# Side-chain variants of a minibinder against an integron gene cassette protein

The starting design is a helical minibinder of 91 residues, set against an integron gene cassette protein from Xanthomonadaceae. All structures and binding outcomes described here are computed, not measured.

Target sequence: MAMEKLSAYEQRAIEAIAASDPQRDVILAQLATGKCASRDYTGVGLYTNLAVDPSAALLDEARWKIEDMPKGHAEHPELPDGAGLILWVKDGYISCLESYTYEGSWPQDESLFRLAT

Starting design: MSEVKKYLQKPGVTFKEFADNAIILVMKMPDEDAEEVAEEILEDLKEYYEEKAKNAKSEEEAAEIKKEYENNAKVLKRKLGLALKEKEKRQ

Binder helix 2 lies across the target's strands: Asp20 hydrogen-bonds to target Tyr100 and Tyr102, while Ile23, Ile24 and Met27 cover a patch around target Ile86 and Trp88. Helix 1 sets Tyr7 against target Ile66 and Glu67, and helix 4 reaches the target backbone through Arg78 and Lys79. Each round edits the best design so far, called the baseline.

## Round 1: D20E, M29A, E86I

The D20E, M29A and E86I variant is assessed first, and its predicted binding is far weaker than the baseline's. Originally, binder Asp20 bonds to the two target tyrosines, Glu86 rests on target Tyr47, and loop residue Met29 has no stable partner. The variant cannot be placed reliably, so its contacts cannot identify the damaging edit.

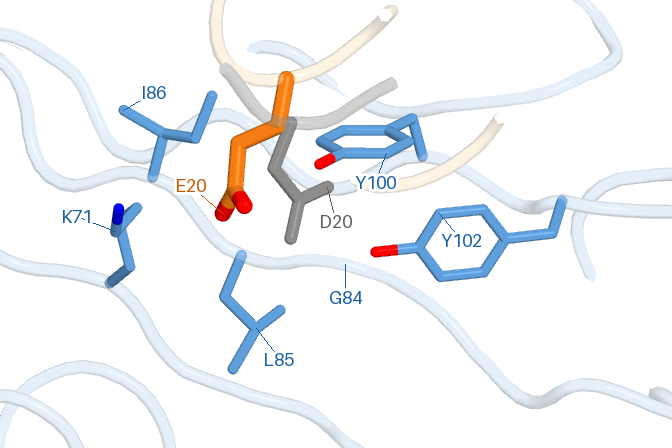
D20E is shown near target Tyr100 and Tyr102, with the old side chain gray, the new one orange and target residues blue. In every panel, a dashed line is a polar contact in that particular model; some don't hold up in repeat predictions, and the text doesn't count them.

## Round 2: K6R, I23M, R78E

Given K6R, I23M and R78E, the binder is expected to bind far worse. In the baseline, Lys6 makes no lasting contact, Ile23 lies on target Ile86 and Tyr100, and Arg78 bonds to the backbone of target Thr42. Glutamate cannot donate that hydrogen bond, a possible cost, but the variant yields no dependable binding geometry.

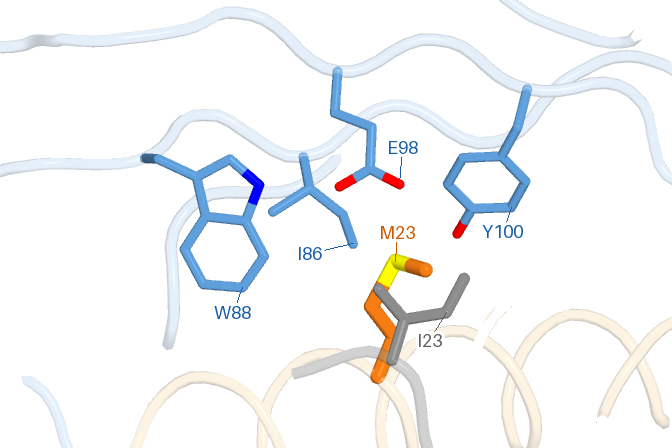
I23M is shown with target Ile86, Trp88, Glu98 and Tyr100.

## Round 3: Y7H, R78K, K79L

For Y7H, R78K and K79L, the prediction is this: binding is far better, and the variant becomes the baseline. Binder Leu79 gives up lysine's bond to the backbone of target Thr101 but lies against both Tyr100 and Tyr102. Binder Lys78 bonds to the target backbone at Tyr102 instead of Thr42, while His7 loses tyrosine's contacts. Nonpolar leucine plausibly suits the aromatic pair, although no edit is tested alone.

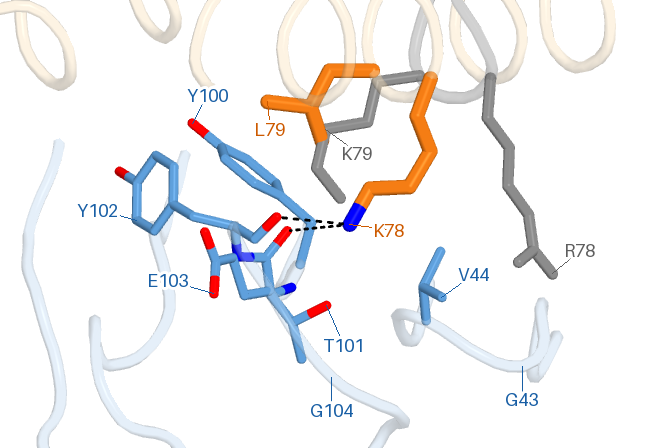
K79L and R78K are shown with target Val44, Tyr100, Thr101 and Tyr102.

## Round 4: K28V, V75L

The K28V and V75L variant is predicted to show far weaker binding than the baseline. Binder position 28, on helix 2, moves from target Met69 to Trp88, while position 75, on helix 4, stays on target Tyr102. Elsewhere, binder Leu25 leaves target Ile66 and binder Lys78 loses its backbone bond, suggesting that both helices are disturbed.

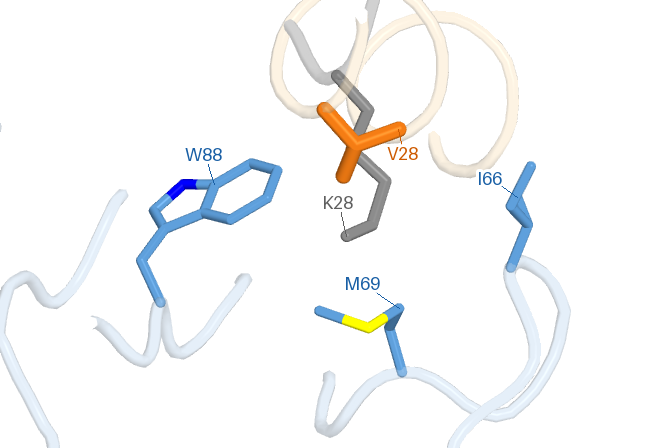
K28V is shown with target Ile66, Met69 and Trp88.

## Round 5: H7L, K78Y

With H7L and K78Y present, the binder's modelled hold on the target loosens. Neither histidine nor leucine at binder position 7 engages the target steadily. Binder Tyr78 still touches target Val44 but lacks lysine's bond to the Tyr102 backbone, which may contribute. A new salt bridge from binder Lys16 to target Asp81 evidently does not compensate.

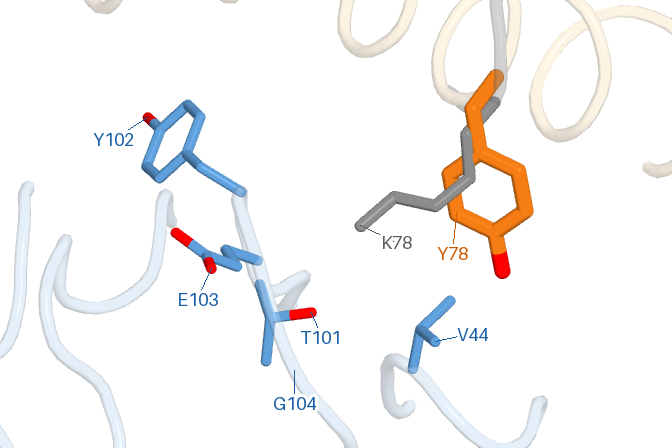
K78Y is shown with target Val44 and Tyr102.

## Round 6: I23L, L79Y

For the binder carrying I23L and L79Y, computed association is strongly disfavored relative to the baseline. Binder Leu23 keeps target Tyr100 but loses Ile86. Binder Tyr79 hydrogen-bonds to target Thr101 yet leaves Tyr102, and binder Asn21, Ile24 and Lys78 also lose contacts. The added polar bonds seem a poor exchange for the earlier fit.

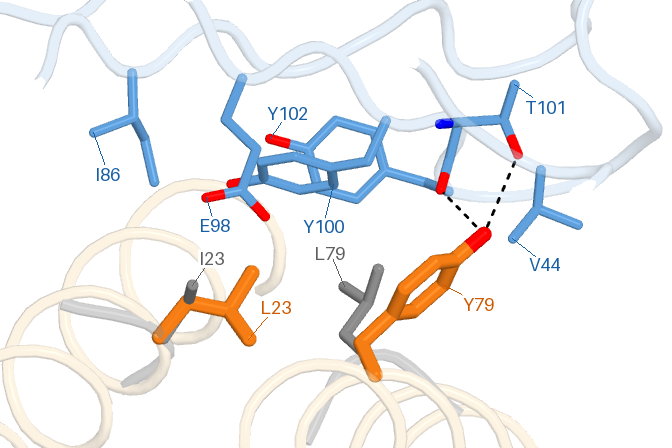
L79Y and I23L are shown with target Ile86, Tyr100, Thr101 and Tyr102.

## Round 7: I23K, V75F

The I23K and V75F variant is assessed here, and its predicted binding is far weaker than the baseline's. Binder Lys23 trades contact with target Ile86 for a salt bridge to Glu98, while binder Phe75, like valine, meets target Tyr102. Stripping water from a charge at this largely nonpolar site may cost more than the bridge returns, though phenylalanine's bulk could also matter.

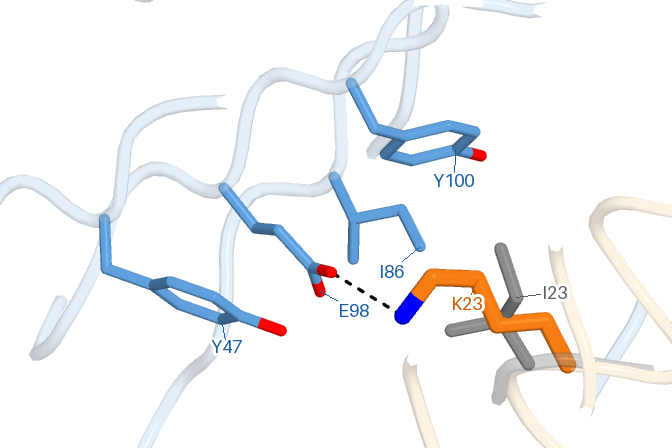
I23K is shown with target Ile86, Glu98 and Tyr100.

## Round 8: D31N, A83T

Given D31N and A83T, the binder is expected to bind better, and both edits enter the baseline. Position 31, on helix 3, has no steady target partner before or after. Thr83, on helix 4, only grazes target Tyr47, and binder Asn21 and Ile24 loosen from target Lys71. These contacts do not explain the gain.

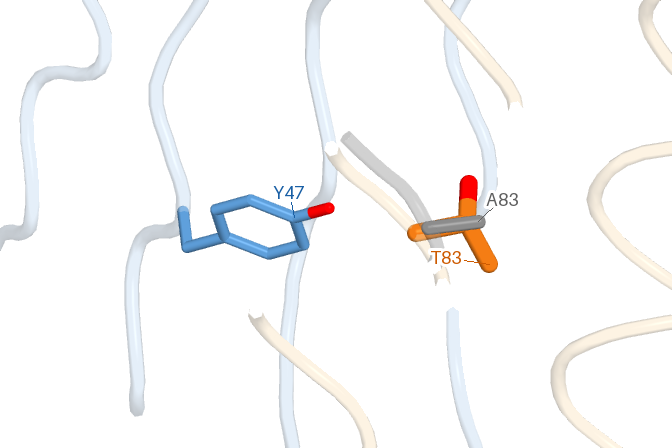
A83T is shown beside target Tyr47.

## Round 9: N21F, I23Y

For N21F and I23Y, the prediction is far worse binding. Binder Phe21 settles on target Ile66, which asparagine only brushes. Binder Tyr23 retains target Ile86 and Tyr100 and adds a hydrogen bond to Glu98. The added contacts leave the loss unexplained, although a ring may be too large for position 23.

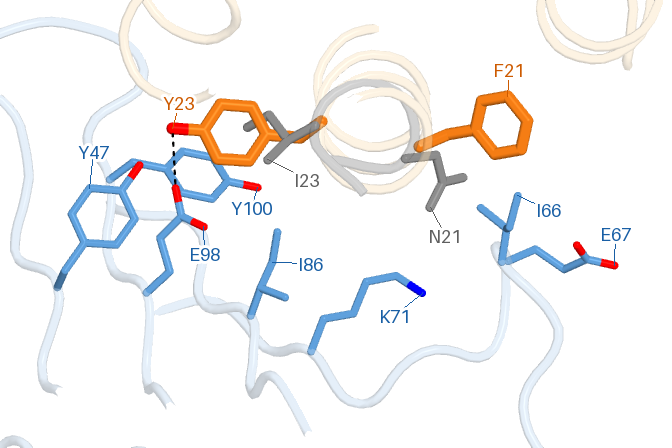
I23Y and N21F are shown with target Ile66, Ile86, Glu98 and Tyr100.

## Round 10: K16I, D20L

The K16I and D20L variant is predicted to show far weaker binding than the baseline. On helix 2, Ile16 keeps target Tyr102 but loses His73 and the bond to the Asp81 backbone. Binder Leu20 replaces the bonds to both tyrosines with packing against target Lys71, Ile86 and Tyr100. Either edit may leave polar target groups without partners.

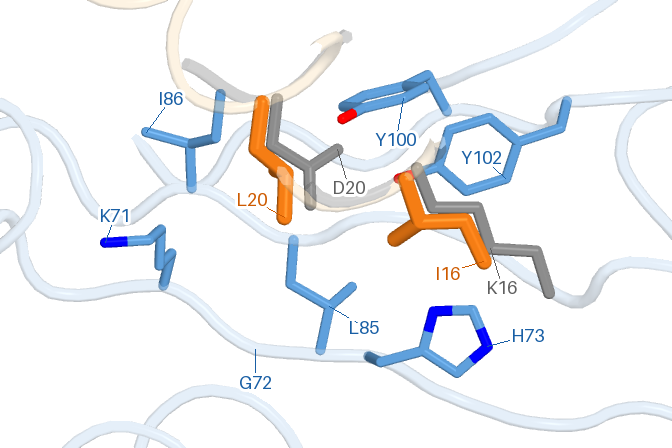
D20L and K16I are shown with target Lys71, His73, Tyr100 and Tyr102.

## Round 11: I24V, V75K

With I24V and V75K present, the modelled hold stays about the same, and the baseline stands. Binder Val24 keeps isoleucine's partners, target Ile66, Met69, Ile86 and Trp88. Binder Lys75 gains salt bridges to target Asp81 and Glu103, while binder Lys78 loses its backbone bond, so gains and losses may cancel.

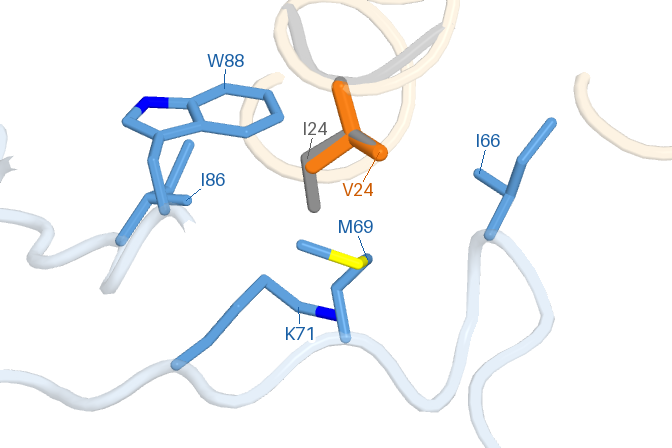
I24V is shown with target Ile66, Met69, Ile86 and Trp88.

## Round 12: I23H, T83A, E86I

For the binder carrying I23H, T83A and E86I, computed association is disfavored relative to the baseline. Binder His23 bonds to target Glu98 but leaves target Ile86 and Tyr100. Binder Ala83 loses its light touch on target Tyr47, while the new isoleucine stays on that ring and removes a like charge near target Asp40. Lost nonpolar packing at position 23 is a plausible but unproven cause.

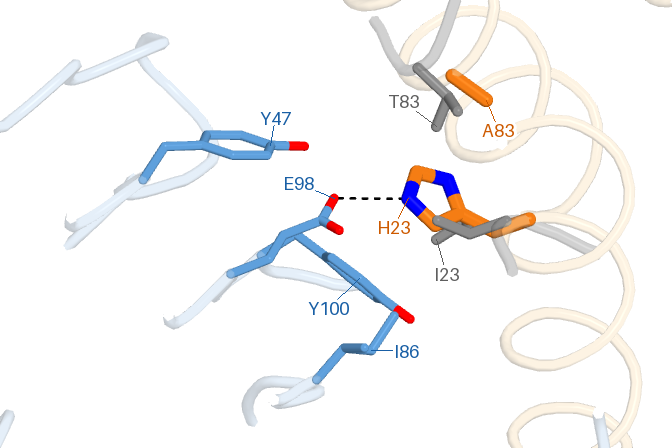
I23H and T83A are shown with target Tyr47, Ile86, Glu98 and Tyr100.

## Round 13: V4L, R90Q

The V4L and R90Q variant is assessed here, and its predicted binding is on par with the baseline, which is retained. Leu4, on helix 1, loses valine's contact with target Ile66, and Gln90, on helix 4, loses arginine's hydrogen bond to target Asn49. Both contacts appear dispensable.

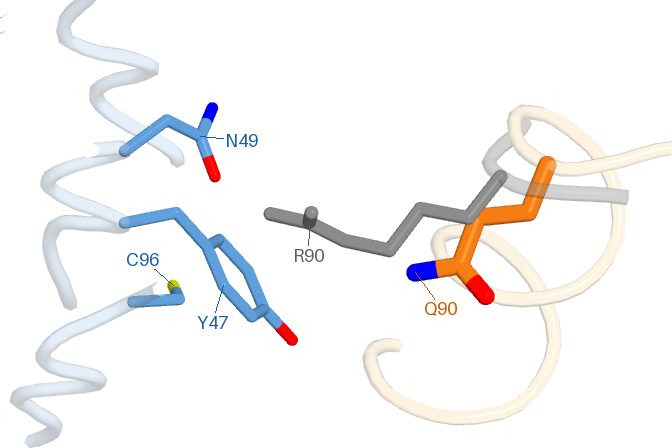
R90Q is shown with target Tyr47, Asn49 and Cys96.

## Round 14: V4F, D20S

Given V4F and D20S, the binder is expected to bind about as well, and neither edit is kept. Binder Phe4 leaves target Ile66, and binder Ser20 lacks aspartate's bonds to target Tyr100 and Tyr102. Binder Asn21 and Ile24 regain contact with target Lys71, perhaps in compensation. Aspartate therefore seems replaceable, at least by a small polar residue.

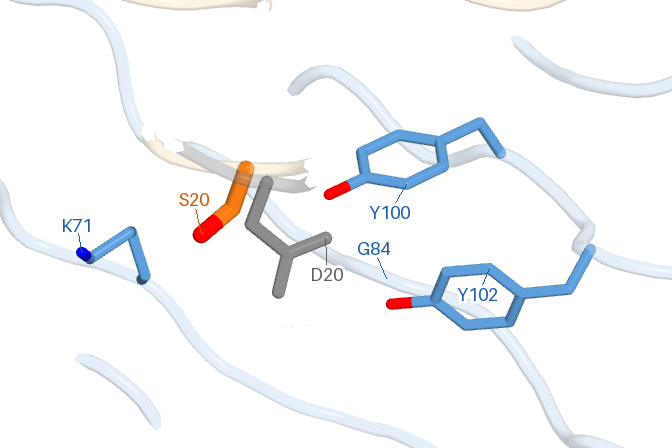
D20S is shown with target Lys71, Tyr100 and Tyr102.

## Round 15: H7Y, N21Y

For H7Y and N21Y, the prediction is better binding, and the variant becomes the baseline. The restored binder Tyr7 rests on target Glu67, and binder Tyr21 covers target Ile66 and Glu67, where histidine and asparagine make only glancing contact. Broad rings probably fit this helical patch more fully, though their contributions cannot be separated.

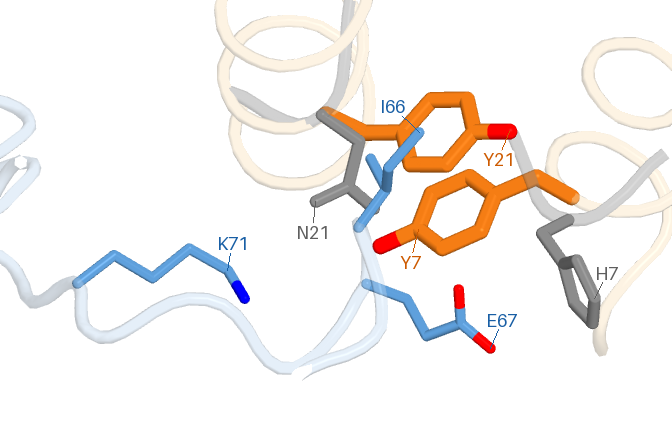
N21Y and H7Y are shown with target Ile66, Glu67 and Lys71.

## Round 16: Y21E, E86S

The Y21E and E86S variant is predicted to show weaker binding than the baseline. Binder Glu21 loses target Ile66 and brings a negative charge beside Glu67, whereas binder Ser86 keeps contact with target Tyr47. Position 21 is the likelier cause, but neither edit is isolated.

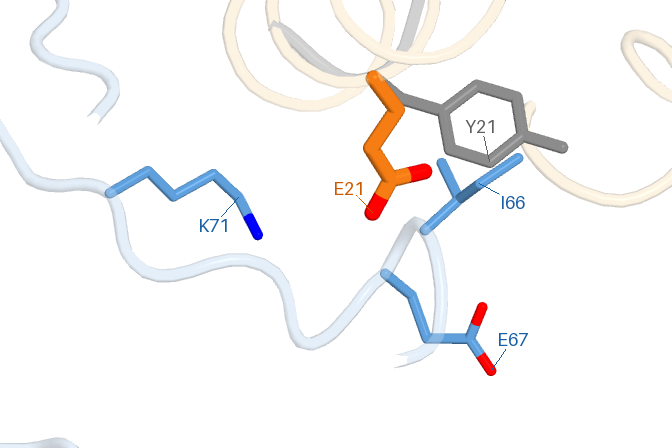
Y21E is shown with target Ile66, Glu67 and Lys71.

## The resulting design and the target's preferences

The best design by prediction comes from round 15 and differs from the start by N21Y, D31N, R78K, K79L and A83T.

Final design: MSEVKKYLQKPGVTFKEFADYAIILVMKMPNEDAEEVAEEILEDLKEYYEEKAKNAKSEEEAAEIKKEYENNAKVLKKLLGLTLKEKEKRQ

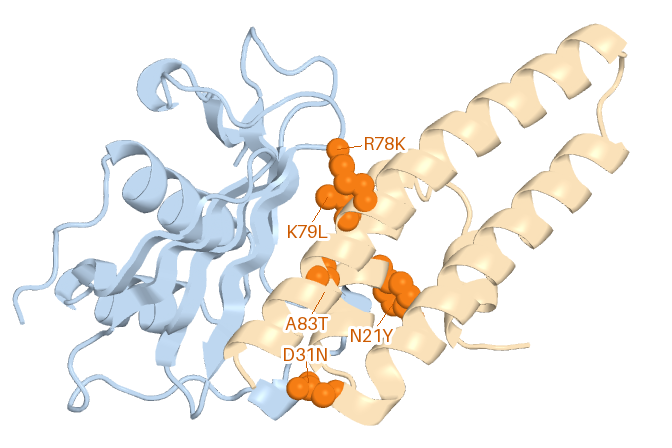
The final complex is shown with the target pale blue, the binder pale orange and side chains that differ from the start as orange spheres.

The predictions favor a nonpolar center on binder helix 2, with Ile23, Ile24 and Met27 covering target Ile86, Trp88 and Tyr100. Valine appears tolerated at position 24, but every variant replacing Ile23 fares worse, always alongside other edits. Around this center, they favor binder Lys16 reaching the backbone of target Asp81, a small polar residue at position 20, and tyrosines at positions 7 and 21 over the target's Ile66 and Glu67 patch. On helix 4, they favor Leu79 against target Tyr100 and Tyr102, with binder Lys78 bonding to the adjacent backbone. Binder Asn31 and Thr83 help as a pair for unclear reasons, while positions 4 and 90 seem permissive.

The predictions argue against charged or aromatic residues at binder position 23, glutamate at 21 or 78, tyrosine at 78 or 79, and nonpolar residues at 16 and 20 together. Overall, they favor preserving the central nonpolar fit over adding hydrogen bonds or salt bridges at its expense.